# Substitutions in a minibinder against Arabidopsis GNAT10

The surface covered by the binder was a largely helical, phenylalanine-rich patch with charged residues along its borders. It belongs to the chloroplastic GCN5-related N-acetyltransferase 10 (GNAT10) of Arabidopsis thaliana. All structures and binding outcomes here were computed, with no measured affinities behind them.

Target sequence: CASTESLTSLTQNNAAEIELKYLVSQHGWDVRRLNRDDEDEIRRVSLVQAEAFHIPLALFDDFFFMFFQAEVLSALLYKLKNSPPDRYACLVAEQTSETETLSSSSVVGVVDVTAQTESSVLRYFPGVEEYLYVSGLAVSKSQRRKKMASTLLKACDVLCYLWGFKLLALRAYEDDAAARNLYSNAGYSVVETDPLWTSTWIGRKRRVLMSKRFS

Starting binder, 86 residues: DPEAQALAWEALRLMSENLFMEALKKLDEAIKINPENAQVYLRMGLILYLKGRHDEAVRAFERAVEVAPTDPLAKYALEIAKEIKE

Structure prediction before any mutation:
Amino acid sequence: CASTESLTSLTQNNAAEIELKYLVSQHGWDVRRLNRDDEDEIRRVSLVQAEAFHIPLALFDDFFFMFFQAEVLSALLYKLKNSPPDRYACLVAEQTSETETLSSSSVVGVVDVTAQTESSVLRYFPGVEEYLYVSGLAVSKSQRRKKMASTLLKACDVLCYLWGFKLLALRAYEDDAAARNLYSNAGYSVVETDPLWTSTWIGRKRRVLMSKRFS
Amino acid sequence: DPEAQALAWEALRLMSENLFMEALKKLDEAIKINPENAQVYLRMGLILYLKGRHDEAVRAFERAVEVAPTDPLAKYALEIAKEIKE
């Protein structure tokens, strides 16, 4: 029986297989955890993250983009090295493929999920001691971005359940209607707009705290 | 210095959320703890450059070269920032 041998193999390599299993497959997108042992995938993820900053190529020197990508890569490596595997995940989206022979990493979307205990969030949720923070949602320009982004957000829901958290939180700019609609459609609700003393220092736009609760 | 390093790491996280001004504040706090960290000055210069504040970026890269005169990245970043500014 294949089930007994499969279970034994899974328990022996549980952490590695959990990282490679798809959390969500929908709308032509497969979402899984970044494979921390795959240097090419880590580099590809850092490129997707760096490209998401919407820096005009005509105004940004190739050197400074490469420098910026190197810094983004360093931050990703630091998080992967120094975070417990049940308190941080980088989720990656790739197009569902019917062939496996050309499978170099095809990652085209990413999002970070981090366990946090910041009082700026927890003060709105009595009895909650920690939550998962969703950040760095980045999708490649070349694809169906809204469906990829929603699939990434659904994978965050799955992690929230698997890790035993009851609250997901994120922030979006107040005037970014597209992002706020995306998060609202994914079940996030507005909790509070940043107070003036926290959101507008140095002239930056205010952000909206949004959350999604699970019972 | 672990406190200064944590601030520099937080600055990179803030950069990944497009919160460049908040990231600069964290980097400024990190310099006050350890003014000899070239990497912090490099990150400040990169952010300032991204925001179009090129004179300030050049000054930050100059500080990076002062604290790490043999760092080829600091020297090259300074050269590029000066050329593009003109």

In the starting design, the first lead, binder helices 3 to 5 laid hydrophobic side chains against target F60, F63, F64, F67 and F68, and binder R43 formed a salt bridge with target E71. On helix 1, binder W9 and L12 rested against target Y78 and A75, respectively.

## 1. Y49F/L50Y

The predicted binding outlook for Y49F/L50Y was negative relative to the starting design. On binder helix 3, Y49 had packed against target F60 and F64, while L50 had grazed target I55, F60 and F68. The mutant could not be placed confidently on the target, so its contacts were unknown. Either the lost hydroxyl at 49 or the bulkier ring at 50 may have been responsible.

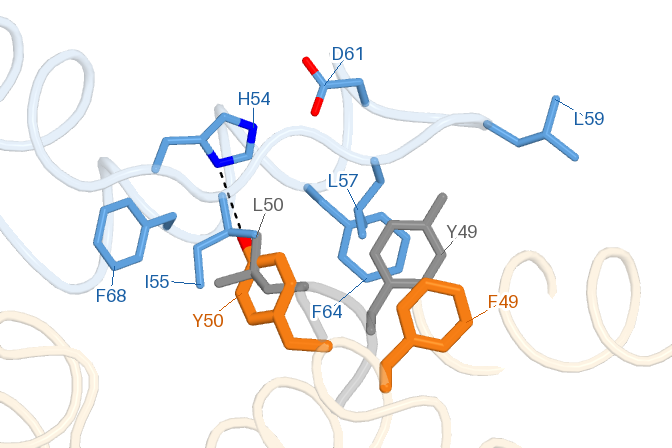
Binder Y49F/L50Y near target I55, L57, F64 and F68, with old side chains in gray, new ones in orange and target residues in blue. The close-ups each come from a single predicted structure, whose polar contacts are dashed; the discussion ignores those that don't recur across predictions.

## 2. M21W/K51Y

For M21W/K51Y, the model predicted impaired binding. Binder M21, on helix 2, had made only marginal contact with target R204, and binder K51, on helix 3, had held a like charge near that arginine. Removing this repulsion might have been expected to help, but no reliable complex emerged, and the two effects could not be separated.

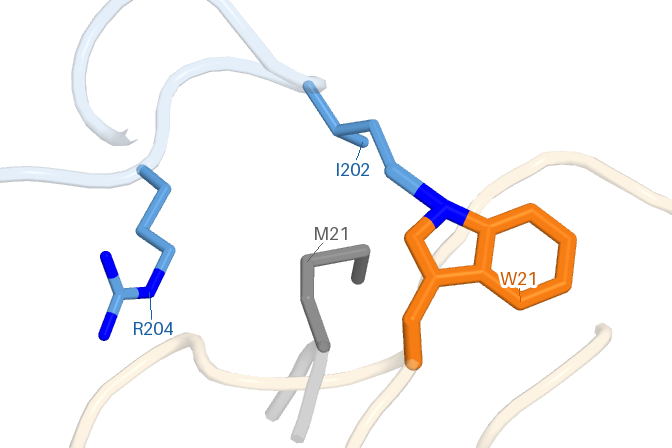
Binder M21W beside target I202 and R204.

## 3. L50F/A81W

L50F/A81W was predicted to make the binder bind worse. Binder L50 had lightly touched target I55, F60 and F68, and binder A81, on helix 5, had just reached target F64. The mutant's position on the target was uncertain. One or both new rings may have crowded this already aromatic region. The starting design remained the current lead.

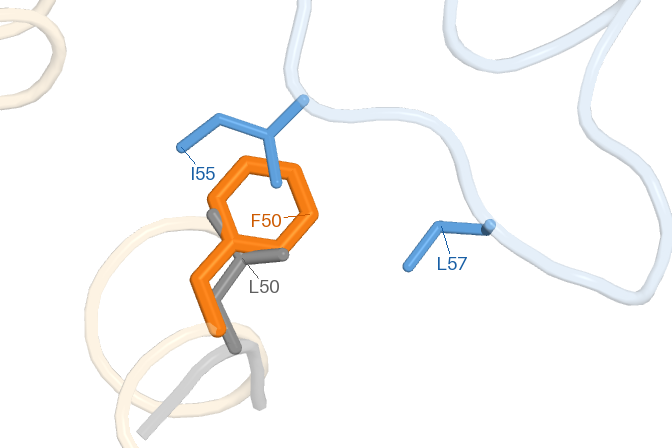
Binder L50F near target I55 and L57, with the previous binder superimposed on the new pose.

## 4. M21W/L50M

The computed outlook for M21W/L50M was positive, and this mutant became the current lead. Where binder M21 had only brushed target R204, W21 packed against target G203 and R204 and hydrogen-bonded to the backbone of I202. Binder M50 turned leucine's marginal contact with target F68 into firm packing.

Tryptophan offers both a broad face and a hydrogen-bond donor, while flexible methionine may fit among target rings more easily than tyrosine or phenylalanine. Neither substitution was tested alone, and M21W had also appeared in an unfavorable pair, so the gain could not be assigned to either.

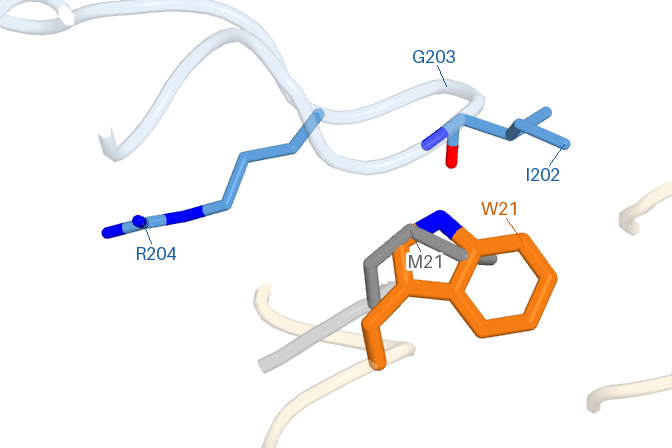
Binder M21W with target I202, G203 and R204.

## 5. E17L

Modelling of E17L indicated severely impaired binding relative to the new lead. Binder E17, on helix 1, had made only a glancing contact with target S135, and the mutant yielded no dependable pose. That contact did not explain so large a loss, although the site may need a polar or charged group.

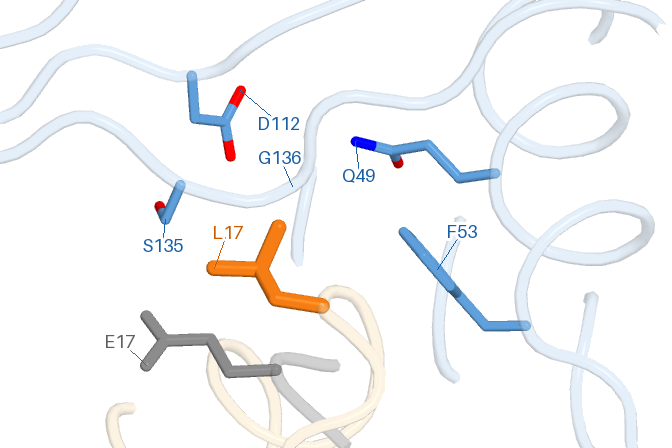
Binder E17L amid target Q49, F53, D112, S135 and G136.

## 6. R43H

R43H was predicted to make binding much worse. Binder R43, on helix 3, had formed the salt bridge with target E71, and no convincing complex was obtained with H43. Histidine is shorter and mostly uncharged at neutral pH, so it probably could not sustain that pairing.

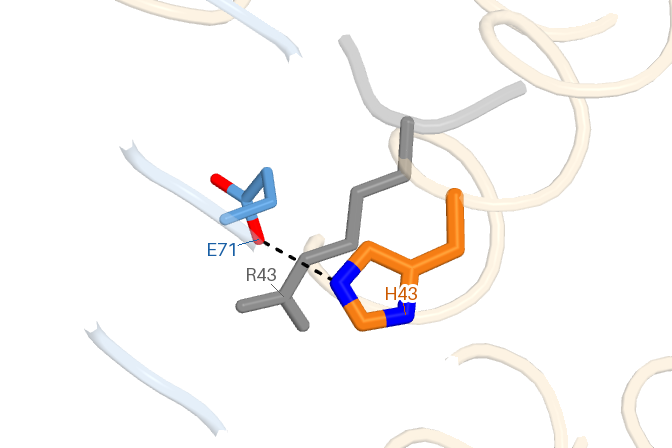
Binder R43H and target E71.

## 7. S16N

The predicted outlook for S16N was strongly negative. Binder S16, on helix 1, had sat just within reach of target F53, A75 and K79, whereas the mutant had no well-defined placement. Serine's light contacts may have reflected a confined site with little room for a larger side chain.

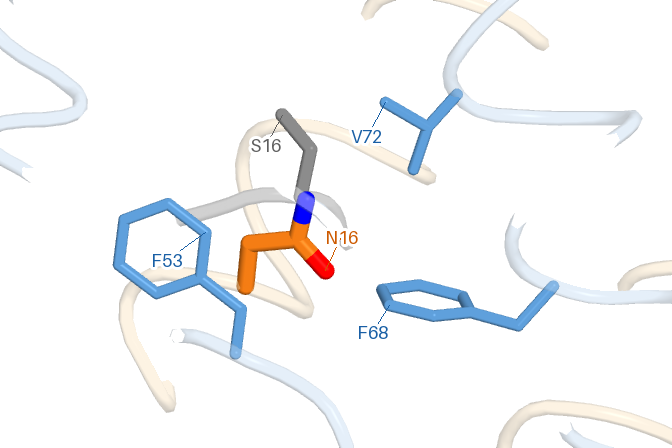
Binder S16N near target F53, F68 and V72, with the previous binder overlaid on the new pose.

## 8. L24F

The model predicted greatly impaired binding for L24F. Binder L24, on helix 2, had no consistent target contact, and the mutant's pose was unresolved, so contacts offered no explanation. The ring may instead have disturbed packing between the binder's own helices.

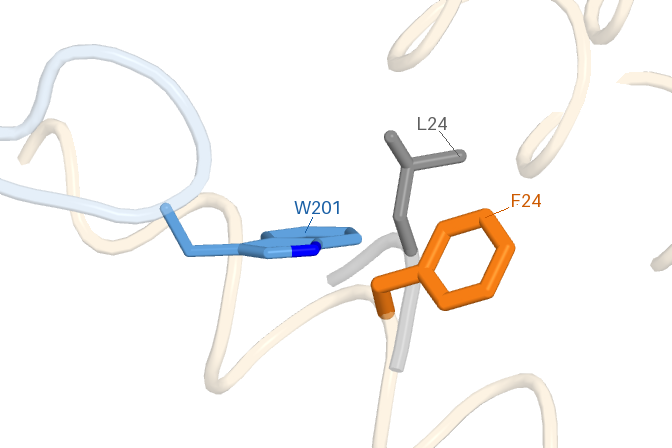
Binder L24F shown with target W201.

## 9. L19W

L19W was predicted to make the binder bind far better, and it joined M21W/L50M in the current lead. In the loop between binder helices 1 and 2, L19 had packed only against target R207. W19 kept that contact and extended across target strand residues R171, A172 and Y173. The broad indole probably suited this surface because it can lie against both arginine and aromatic side chains. Elsewhere, binder E17 gained a salt bridge with target K79.

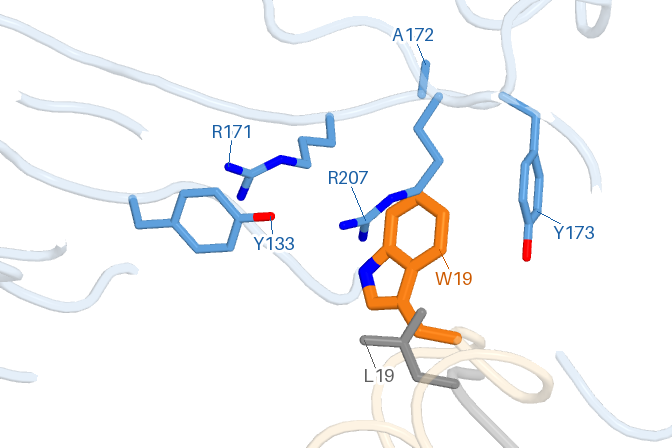
Binder L19W among target Y133, R171, A172, Y173 and R207.

## 10. K25L

The computed outlook for K25L was roughly neutral, and it was not carried forward. On binder helix 2, K25 had skimmed target W201, whereas L25 packed against target I202 and R204. Binder W9 and W21 gained contacts with target A75 and Y173, respectively. However, binder L12, Y49 and I80 lost their respective contacts with target S74, L57 and F60, and binder E10 approached the like-charged target E118. These changes may have cancelled out.

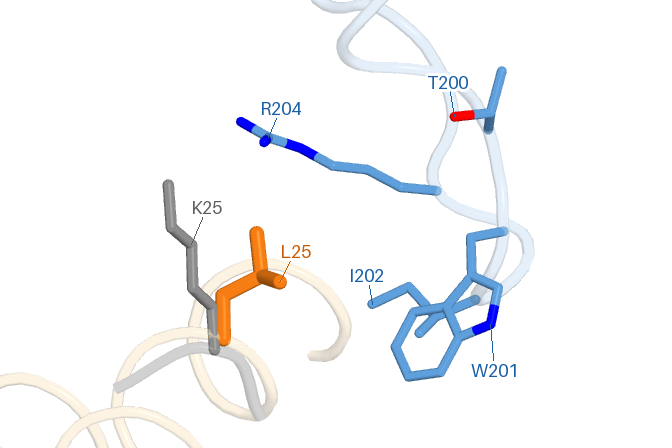
Binder K25L beside target T200, W201, I202 and R204.

## 11. L12I

Modelling of L12I pointed to impaired binding. On binder helix 1, L12 had spanned target E71, S74 and A75, but I12 retained only A75. Binder W9 gained contact with target A75, while binder M15 lost target F68 and binder I84 lost target L59. Isoleucine branches closer to the backbone than leucine, which plausibly fitted the target helix less well despite similar hydrophobicity.

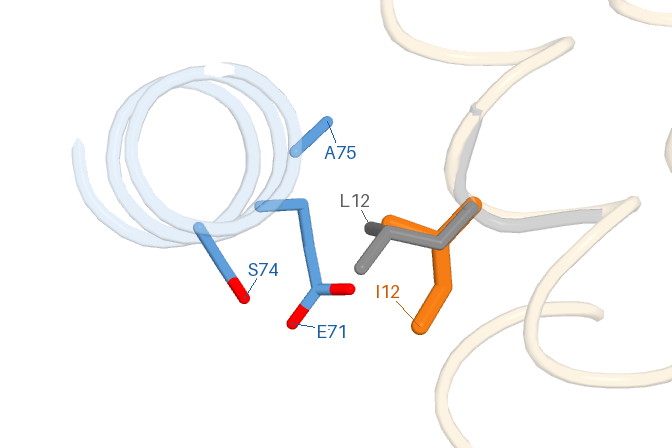
Binder L12I with target E71, S74 and A75.

## 12. N18A

N18A was predicted to make binding better and was added to the current lead. Like asparagine, alanine at this binder loop position packed against target F53, and it also made a backbone hydrogen bond to target Y173. The smaller side chain may have let the loop settle into a better position, outweighing the lost contact between binder M15 and target F68.

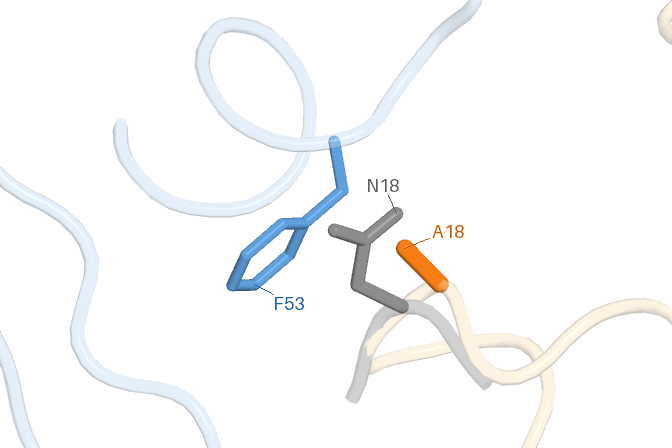
Binder N18A next to target F53.

## 13. S16M

The modelled outlook for S16M was strongly negative. Binder S16 packed against target V72 in the current lead, and M16 kept this contact while adding target Q49. Binder M15 regained target F68, and binder W21 reached target S199 and T200. However, binder E17 lost its salt bridge with target K79 and its packing against G136, along with its proximity to the like-charged D112.

Together with S16N, this suggested that position 16 needed a small residue. Here the extra bulk may have displaced its neighbor, at a cost that the added packing did not repay.

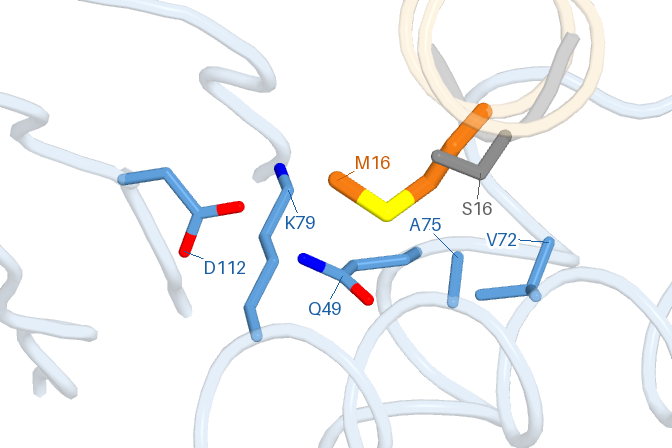
Binder S16M among target Q49, V72, A75, K79 and D112.

## 14. Y76L

The model predicted essentially unaltered binding for Y76L, which was not retained. On binder helix 5, both tyrosine and leucine packed against target F63, suggesting that this contact did not require a ring. Binder W21 gained a hydrogen bond to the backbone of target G203, and binder F61 gained contact with target F67, without evident net benefit.

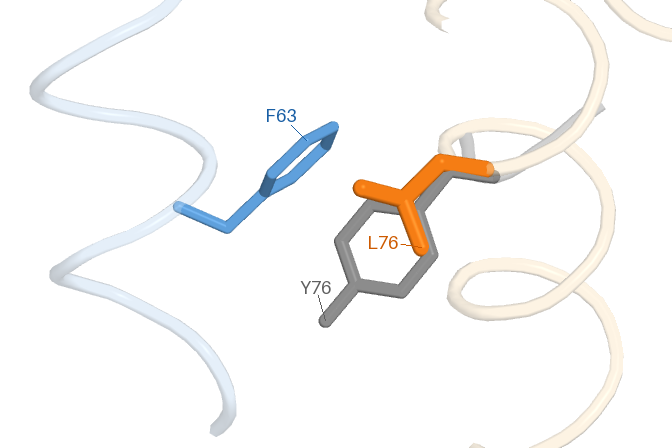
Binder Y76L beside target F63.

## The resulting design and the target's preferences

The best design overall carried N18A/L19W/M21W/L50M. Its interface was modelled with confidence, and it was predicted to bind far better than the starting design.

Final binder sequence: DPEAQALAWEALRLMSEAWFWEALKKLDEAIKINPENAQVYLRMGLILYMKGRHDEAVRAFERAVEVAPTDPLAKYALEIAKEIKE

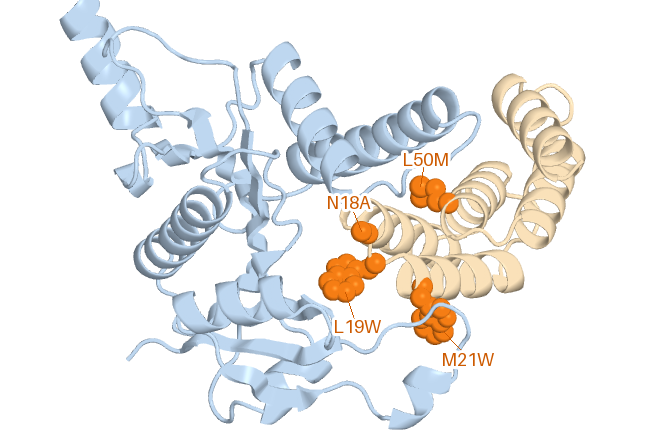
The whole final complex, with the target in pale blue, the binder in pale orange and the side chains of N18A/L19W/M21W/L50M as orange spheres.

The predictions favored a hydrophobic face over the target's phenylalanine patch, supplied by binder F20, L42, L46, Y49, M50, F61 and helix 5, where tyrosine or leucine served at 76. In the binder loop, they favored alanine at 18 and, especially, tryptophan at 19 against the target strands. Binder W21, finally lying against target W201 and R204, was supported only jointly with M50.

Around this face, the predictions favored complementary charges: binder R43 with target E71, and binder E17 with target K79. Binder E22 also paired with target R204 and R207 but was never varied. Helix 1 fared best with leucine at 12 and a small serine at 16. The predictions argued against enlarging binder position 16, removing the charge at 17 or 43, and placing isoleucine at 12 or phenylalanine at 24. Aromatic residues at 50 were also disfavored, although they were tested only alongside other substitutions.